The starting design is a 67-residue minibinder modelled against a DUF4326 domain-containing protein from Streptomyces. It lays its second helix across a largely helical face of the target, with the third helix alongside. Structures and binding effects are all computed, not measured.

Target: MSHALAVQTGPRRIQRCRAPGWRLADVSTNPLGVVYVGRRPGSRWHNPFKVVAEGRQWRAIDTGDRSAALRDEPQIAPAHYLARVMATRLFELHTGPLGLYAYSDDDLSALRAELAGRDLMCWCPPPEPGEIDYCHAAVLLRLANNAQHVDDRLTASTGGITVPVLESKKG

Starting design: KKKEKRKKRKQKILKIIFKKNGKYFKDDEKDYILLDILVKYVMRKYPDFSDEELIKAVAKHIKYFFN

Modelled complex:
Amino acid sequence: MSHALAVQTGPRRIQRCRAPGWRLADVSTNPLGVVYVGRRPGSRWHNPFKVVAEGRQWRAIDTGDRSAALRDEPQIAPAHYLARVMATRLFELHTGPLGLYAYSDDDLSALRAELAGRDLMCWCPPPEPGEIDYCHAAVLLRLANNAQHVDDRLTASTGGITVPVLESKKG
Amino acid sequence: KKKEKRKKRKQKILKIIFKKNGKYFKDDEKDYILLDILVKYVMRKYPDFSDEELIKAVAKHIKYFFN
């Protein structure tokens, strides 16, 4: 007995699995499809902050050409979960208004052309209900599908607050 | 060494921010790690800021990253 298929009304973040019996069709009905945004040859939108195990600790390693500025200071966490939190927040900073190497207008245009409306897939486990999804794919969802990113409001907010004024008056 | 001087400066700034902005933190390991990342990033963005300027700059971003 088939059930009525609901059309997805918005894009979602999907966990890729290797478990026997796992099928993408069981977790996504998005008519625009699913894009894998993790690491692979030629991946444009992967997180340059790679999570790796190192002894009893975990690191978020800066592997990006433009984010090399953090390579000389270790990003180390005592648990895998915390390293994922670190890597996600670094990606969010990297792609937001504080970004040392923020995405250009051309990058954002390409990102939206490729990802808008589509489900985005990575290996990260899903968050508990009500908790933040610490996955760079969740950051990409916001970048691809929102006309104004939350971090853009941060720039406008700091422009009206003393931080930019202190820079201009330093001296 | 310059690395150790910057690390000591960062630790000083971290303690001040964590104390002054306590309402945004639950004093768990995650919050301290996230604040460490934010401070490092802001210090790299604004290498010529004074400690007071860095503290104010970090404080402006805290509410977007913590509850």
């Amino acid at each position: 007995m088939s059930h009525a298929l609901a059309v997805q009304t918005g894009p979602r973040r999907i966990q890729r699995c290797r478990a026997p019996g796992w099928r993408l069709a069981d977790v996504s009905t998005n008519p625009l499809g699913v894009v894998y945004v993790g690491r692979r040859p030629g991946s444009r939108w992967h997180n340059p902050f790679k999570v790796v195990a190192e002894g009893r600790q975990w690191r978020a390693i800066d592997t990006g050409d433009r984010s090399a500025a953090l390579r000389d200071e270790p990003q180390i966490a005592p648990a895998h979960y915390l390293a994922r939190v670190m890597a996600t927040r670094l990606f969010e900073l990297h792609t937001g208004p504080l970004g040392l190497y923020a995405y250009s207008d051309d990058d954002l245009s390409a990102l939206r052309a490729e990802l808008a409306g589509r489900d985005l897939m990575c290996w990260c486990p899903p968050p508990e209900p009500g908790e933040i999804d610490y996955c760079h794919a969740a950051v990409l969802l916001r970048l691809a599908n929102n006309a104004q990113h939350v971090d853009d409001r941060l720039t406008a907010s700091t422009g009206g607050i003393t931080v930019p004024v202190l820079e201009s008056k330093k001296g | 060494k310059k690395k150790e001087k910057r690390k000591k400066r960062k630790q000083k700034i971290l303690k001040i921010i964590f104390k002054k902005n306590g309402k945004y933190f639950k004093d768990d390991e995650k919050d301290y790690i996230l604040l460490d990342i934010l401070v490092k990033y802001v210090m790299r963005k604004y290498p010529d800021f004074s400690d007071e300027e860095l503290i104010k700059a970090v404080a402006k971003h805290i509410k977007y990253f913590f509850n």

Along helix 2, the binder's Ile33, Leu34 and Ile37 cover a mostly nonpolar strip formed by target Leu82, Val85, Met86, Arg89 and Leu90. Binder Tyr41 nestles among target leucines and hydrogen-bonds to the backbone of Leu100, while binder Arg6 and Arg44 form salt bridges with target Asp72.

Each variant is built from, and compared with, the best design so far, called the working design. All edits are in the binder, and every residue named with a number above 67 belongs to the target.

## Variant 1: K10R, Y64L, F65H

Lys10 has no lasting target contact, and Tyr64 only grazes Arg89, Arg153 and Ser157. Phe65 rests on Arg89 and Leu93, with a backbone hydrogen bond to Arg89. Swapping in these edits is predicted to leave a much weaker binder, with no reliable pose. Shrinking neighbouring aromatic side chains may strip helix 3 of useful surface, though the edits cannot be judged separately.

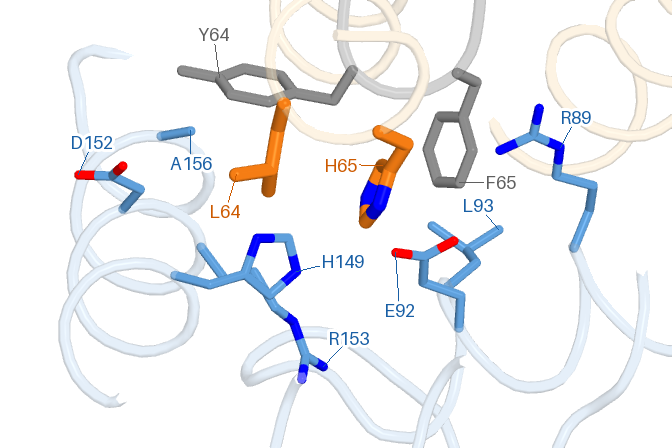
Y64L and F65H near target Arg89, Leu93 and Arg153, with old side chains gray, new ones orange and target residues blue. Here and below, any dashes link polar atoms that lie close in one sampled model; the discussion ignores those that don't recur across predictions.

## Variant 2: L34K, K60R

Leu34 lies against target Val85 and Arg89, and Lys60 against Ile161. With these edits in place, predicted binding is far weaker, and no convincing pose emerges. L34K is the likelier cause, since it puts a positive charge on a nonpolar patch beside an arginine.

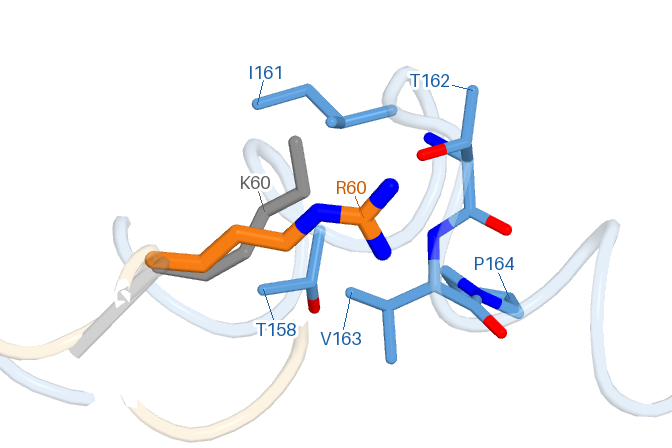
K60R near target Thr158 and Ile161, with the variant laid onto the earlier pose.

## Variant 3: L34R, K45S, S50E

Leu34 covers target Val85 and Arg89, Lys45 leans on Leu98 and Leu100, and Ser50 makes no regular contact. After these edits, the binder is expected to hold on much more loosely, and its placement is uncertain. A positive charge at 34 again looks unsuitable, although serine at 45 also lacks lysine's reach toward the leucines.

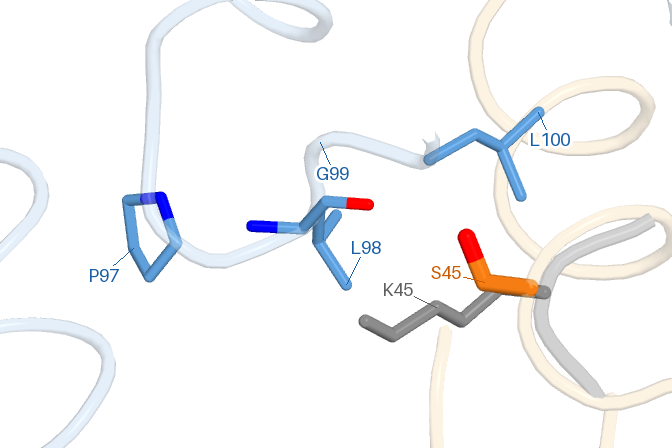
K45S near target Leu98 and Leu100, with the variant laid onto the earlier pose.

## Variant 4: A57F, K60Q

Ala57 has no persistent contact, while Lys60 touches target Ile161. The prediction is that this pair leaves the binder binding far less tightly, without a dependable pose. A rigid phenyl ring may be hard to fit at 57, but the change at 60 could also be responsible.

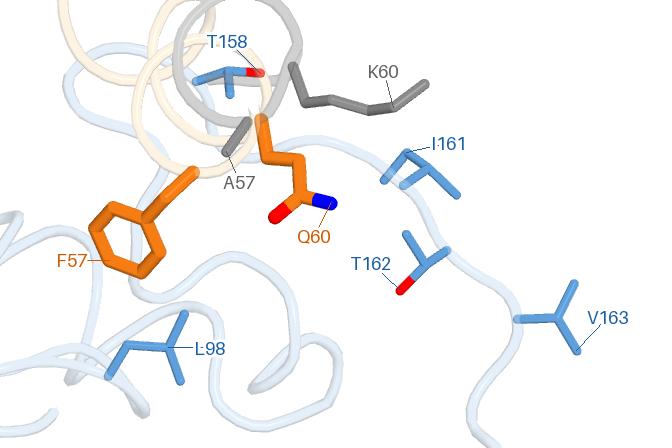
K60Q and A57F near target Leu98, Thr158 and Ile161.

## Variant 5: I37K, K60L, F65M

Ile37 sits on target Met86 and Leu90, Lys60 on Ile161, and Phe65 on Arg89 and Leu93. As a result of these edits, much predicted affinity is lost, along with any clear pose. Burying a charge is costly, so lysine in the middle of the nonpolar strip is the leading suspect.

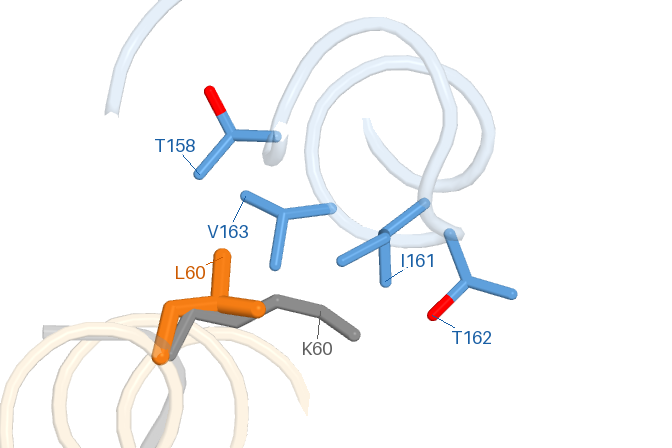
K60L near target Ile161 and Val163, with the variant laid onto the earlier pose.

## Variant 6: K30Q, F49A, H61L

Lys30 stretches over target Tyr81, Leu82 and Val85, His61 meets Leu98, and loop residue Phe49 has no stable target contact. Swapping in these edits gives a far weaker predicted binder that cannot be placed with confidence. Either interface edit could matter, and removing the ring at 49 might loosen the binder's own fold.

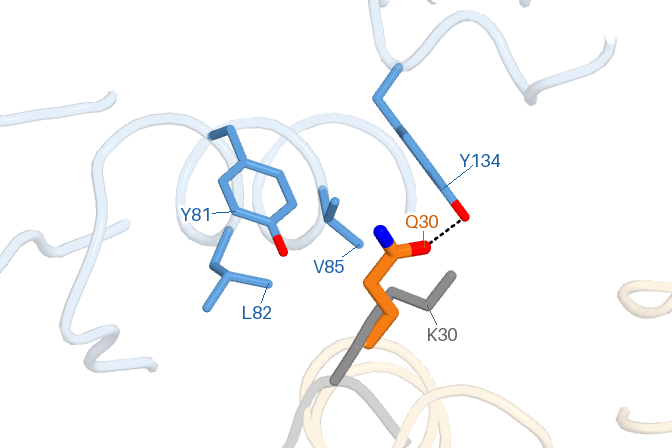
K30Q near target Tyr81, Leu82, Val85 and Tyr134.

## Variant 7: F49K, E53D, K56R

Phe49, Glu53 and Lys56 all lack lasting contact with the target. With these edits in place, computed binding is weaker. The new residues stay clear too, and binder Asn67 picks up target Ile132. The contacts do not explain the decline. An effect on the fold is possible, since aspartate suits helices less well than glutamate.

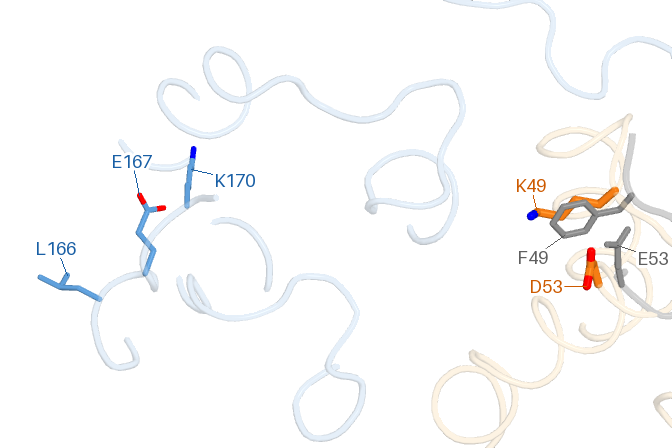
F49K and E53D with target Leu166, Glu167 and Lys170.

## Variant 8: E29S, I33L

Glu29 rests on target Pro78 and Leu82, and Ile33 on Leu82 and Met86. After these edits, the modelled binder holds on more loosely. Leu33 keeps the same partners, but Ser29 falls out of contact and the pose moves. Tyr41 loses its hydrogen bond to Leu100, and Lys45 leaves Leu98. Small changes at one end of helix 2 apparently disturb the other.

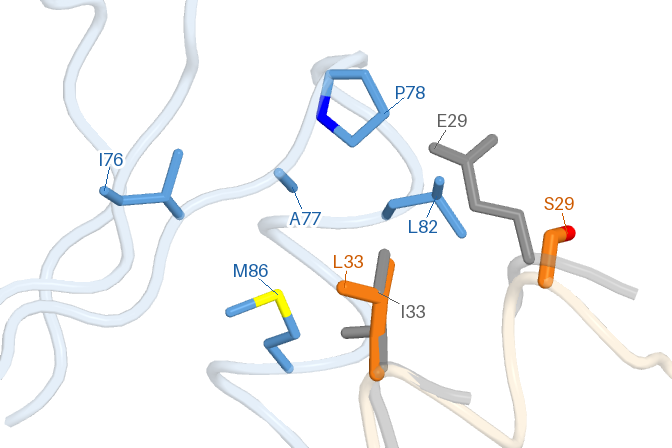
I33L and E29S near target Pro78, Leu82 and Met86.

## Variant 9: L38I, A57I, H61Q

Leu38 brushes target Leu93 and Leu98, Ala57 has no regular contact, and His61 lies on Leu98. Together, these edits are predicted to leave the binder binding far more tightly, and this becomes the working design.

The new side chains touch rather little: Ile38 grazes Leu93, Ile57 grazes Leu98, and Gln61 stays on Leu98. The binder resettles, however. Tyr41 gains a hydrogen bond to the Leu98 backbone, Lys30 reaches Tyr134 and Lys60 meets Ala156, while Arg6 parts from Asp72, Glu29 from Pro78 and Lys30 from Leu82. The benefit probably comes from better overall seating, and no single edit can claim it.

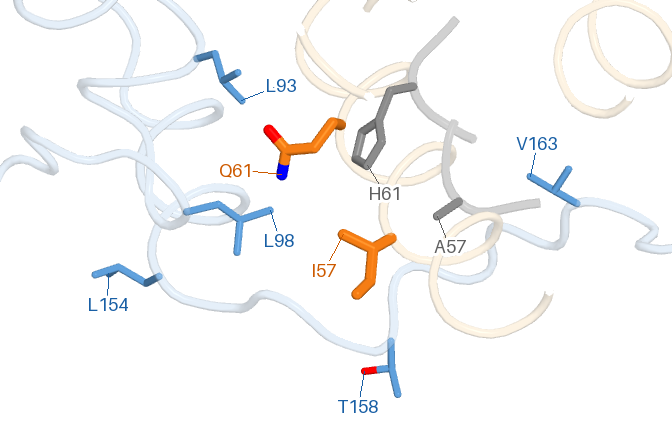
H61Q and A57I near target Leu93, Leu98 and Thr158.

## Variant 10: Y64L, F65H

In the new working design, Tyr64 lies against target His149 and Arg153, and Phe65 against Arg89, Glu92 and Leu93. As a result of this pair, predicted affinity falls sharply and no trustworthy pose remains. This echoes variant 1 without K10R. Leucine offers neither tyrosine's flat face nor its hydroxyl, which may matter beside histidine and arginine.

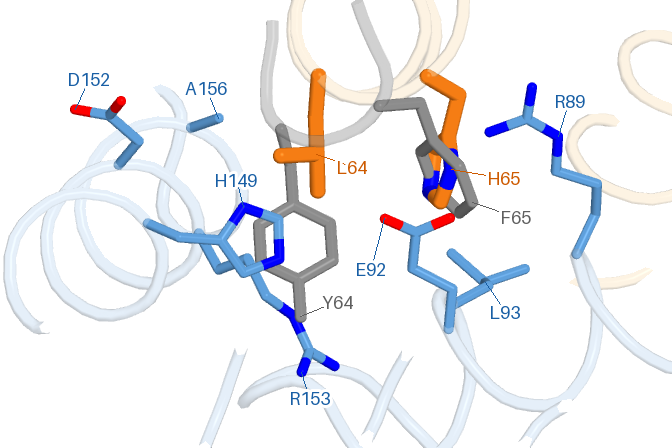
Y64L and F65H near target Glu92, His149 and Arg153.

## Variant 11: E29P, K30E, F65Y

Glu29 touches target Leu82, Lys30 spans Tyr81, Val85 and Tyr134, and Phe65 covers Arg89, Glu92 and Leu93. Swapping in these edits is expected to leave a much weaker binder. Glu30 adds a hydrogen bond to Tyr81, but Pro29 only skims Leu82 and Tyr65 lets go of Arg89. The pose changes, drawing Tyr41 off His94 and Gly99. Proline's rigid backbone or the charge reversal could be unseating helix 2.

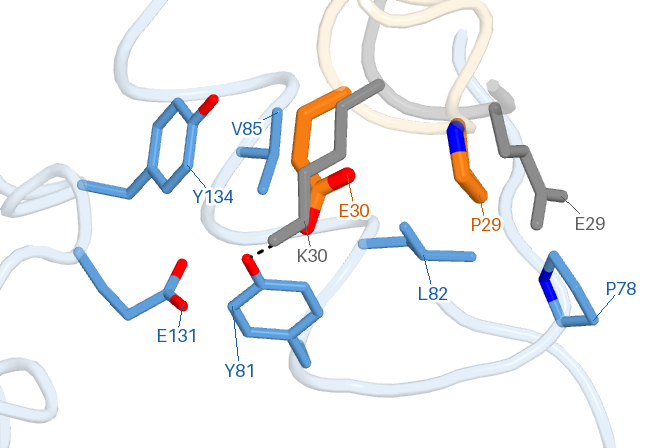
K30E and E29P near target Tyr81, Leu82, Val85 and Tyr134.

## Variant 12: F65H, F66L

Phe65 contacts target Arg89, Glu92 and Leu93, whereas Phe66 has no consistent partner on the target. With these edits in place, predicted binding is stronger, and this variant becomes the working design.

His65 keeps only Glu92, and Leu66 lightly touches Arg89. On helix 2, Asp31 gains a salt bridge to Arg89, the Lys30 backbone hydrogen-bonds to that same arginine, and Ile38 settles on Leu93, though Lys45 leaves Leu98. Smaller side chains may free Arg89 to engage helix 2. Since F65H is acceptable here, suspicion for variants 1 and 10 falls on Y64L, unless histidine at 65 depends on F66L.

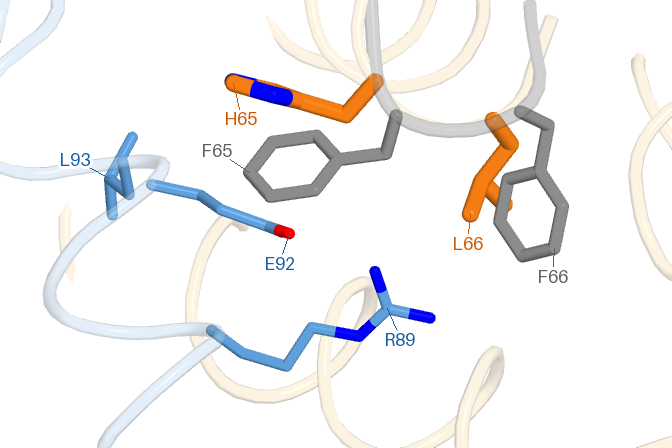
F65H and F66L near target Arg89, Glu92 and Leu93.

## Variant 13: R6Q, F49Y, K56L

In the working design, Arg6 again pairs with target Asp72, while Phe49 and Lys56 have no lasting contact. After these edits, the binder is predicted to hold on far more loosely. Gln6 loses the salt bridge and Leu56 finds no partner. Tyr49 reaches Leu166, and new hydrogen bonds join Lys40 to Gln75 and Tyr46 to Thr158. These additions may fail to repay the lost charge pair.

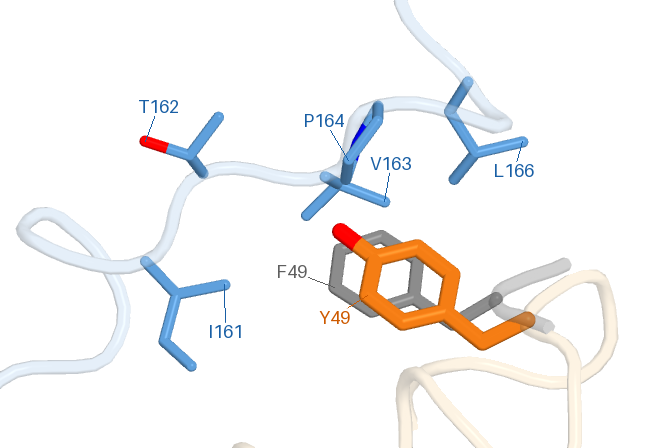
F49Y near target Ile161, Pro164 and Leu166.

## Variant 14: K3L, K8E, K30E

Lys3 and Lys8 make no regular target contact. Lys30 lies on Val85 and Tyr134, and its backbone hydrogen-bonds to Arg89. By prediction, these edits leave the binder binding much less tightly. Leu3 brushes Asp72 and Glu73, and Glu8 stays clear. Glu30 hydrogen-bonds to Tyr134, but both its backbone bond and Asp31's salt bridge to Arg89 disappear. Losing that hold on Arg89 plausibly contributes, as may the drop in positive charge.

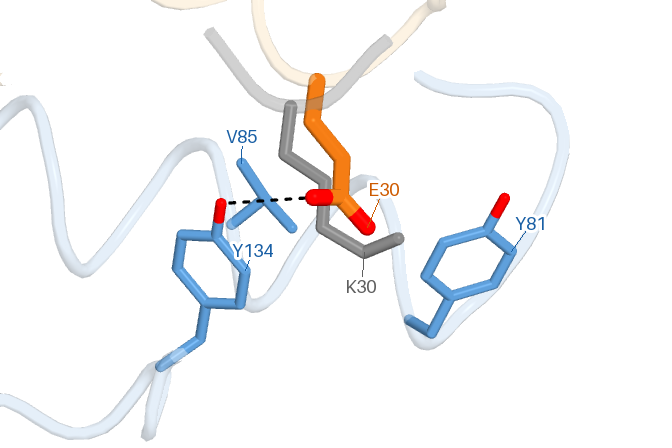
K30E near target Tyr81, Val85 and Tyr134.

## Variant 15: K3L, K40M

Lys3 has no stable contact, and Lys40 lies against target Glu73. As a result of these edits, predicted affinity is lost. Leu3 meets Asp72, and Met40 covers Ala69 and Glu73. The binder shifts, breaking the polar links from Lys30 and Asp31 to Arg89 and the Tyr41 hydrogen bond to Leu98. Nonpolar side chains seem a poor exchange for lysines near this acidic patch.

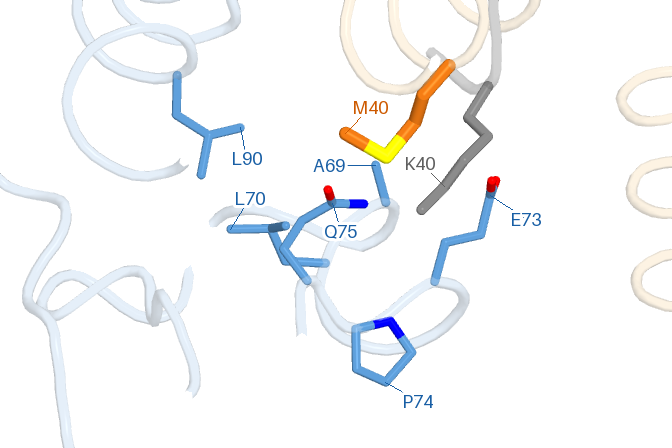
K40M near target Ala69, Leu70 and Glu73.

## Variant 16: K3L, K30E

Lys3 lacks a steady partner, while Lys30 engages target Val85, Tyr134 and Arg89. Swapping in this pair leaves a far weaker predicted binder. Leu3 lies on Asp72 and Glu73, and Glu30 again hydrogen-bonds to Tyr134. The pose moves, separating Asp31 from Arg89, Ile38 from Leu93 and Tyr41 from Leu100. K8E is thus not needed for a loss like variant 14's, and the milder decline in variant 15 points toward K30E.

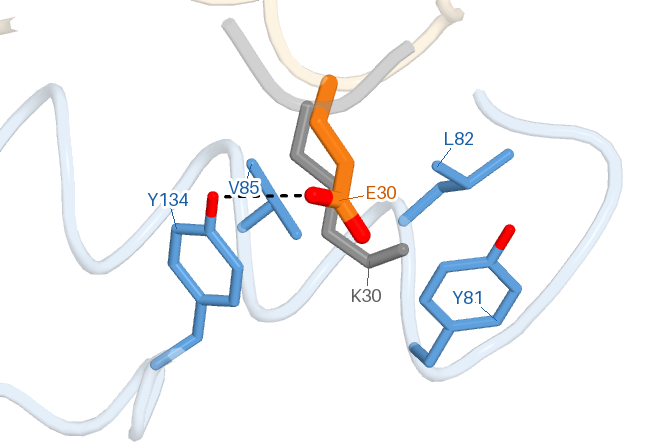
K30E near target Leu82, Val85 and Tyr134.

## Variant 17: D36Y, I37L

Asp36 has no persistent contact, and Ile37 sits on target Met86, Arg89 and Leu90. After these edits, the binder is computed to hold on more loosely. Tyr36 just reaches Glu73 and Gln75, while Leu37 keeps Met86 and Leu90 but leaves Arg89. The binder repositions, gaining backbone hydrogen bonds to Glu73 and Leu98 but losing the links from Lys30 and Asp31 to Arg89. Side-chain shape may matter at 37, although D36Y could share responsibility.

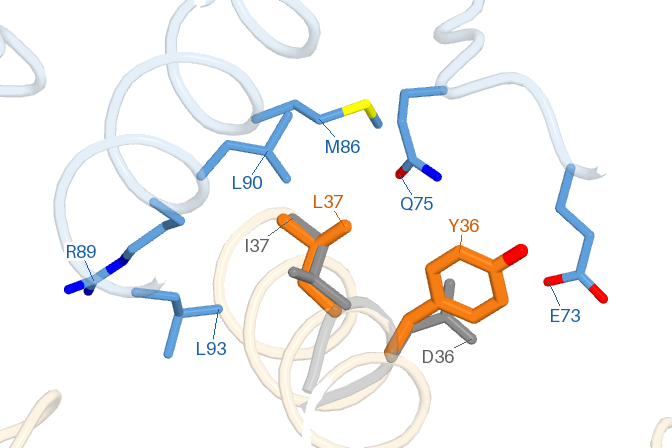
I37L and D36Y near target Glu73, Met86, Arg89 and Leu90.

## Variant 18: K30E, I37L

Lys30 contacts target Val85, Tyr134 and Arg89, and Ile37 contacts Met86, Arg89 and Leu90. These edits are predicted to leave the binder binding far less tightly. Glu30 hydrogen-bonds to Tyr81 and Tyr134, and Leu37 trades Met86 for Leu93. In the altered pose, Asp31 loses Arg89, and Tyr41 loses His94 and its hydrogen bond to Leu98. Glutamate at 30 again makes local bonds, seemingly at the expense of the helix's seating.

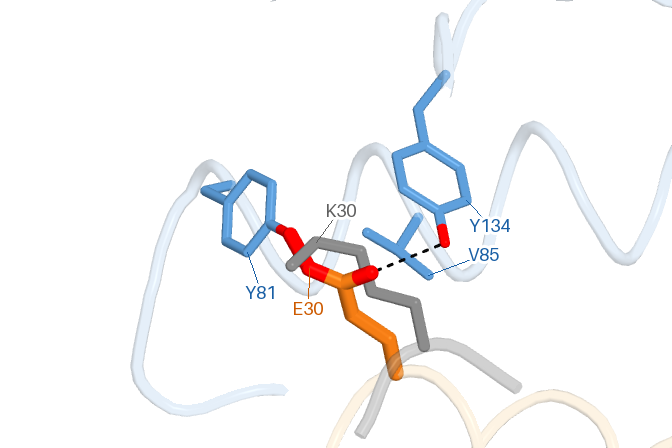
K30E near target Tyr81, Val85 and Tyr134.

## What this target wants

The best design overall is variant 12, carrying L38I, A57I, H61Q, F65H and F66L. It is predicted to bind far better than the starting design, with a confidently modelled interface.

Final design: KKKEKRKKRKQKILKIIFKKNGKYFKDDEKDYILLDIIVKYVMRKYPDFSDEELIKIVAKQIKYHLN

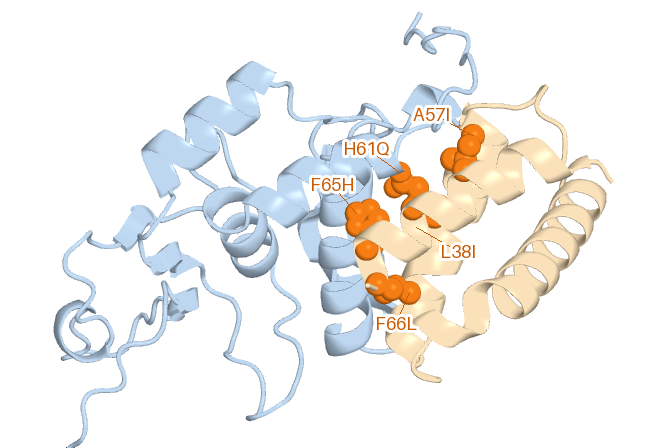
The final complex, with the target pale blue, the binder pale orange and side chains that differ from the start as orange spheres.

The predictions favor a nonpolar face on helix 2, with binder Ile33, Leu34, Ile37 and Ile38 covering the target from Val85 to Leu93. Binder Tyr41 combines packing with a hydrogen bond to the target's Leu98 backbone. Matching charges flank this core: binder Asp31 pairs with target Arg89, and Arg6, Lys40 and Arg44 face the acidic Asp72 and Glu73. Binder Lys30 lays its long side chain over Val85 and Tyr134.

On helix 3, they favor Tyr64, which packs around target His149 and Arg153 and hydrogen-bonds to His149. Gln61 touches Leu98 and hydrogen-bonds to the Ala156 backbone, and the smaller His65 and Leu66 are preferred as a pair to phenylalanines.

They disfavor positive charges at 34 or 37, glutamate at 30, leucine at 64 and removal of positive charges near the acidic patch, though each was tested only alongside other edits. Above all, they favor keeping helix 2 seated against target Arg89 and Leu98, since new contacts elsewhere repeatedly fail to make up for disturbing it.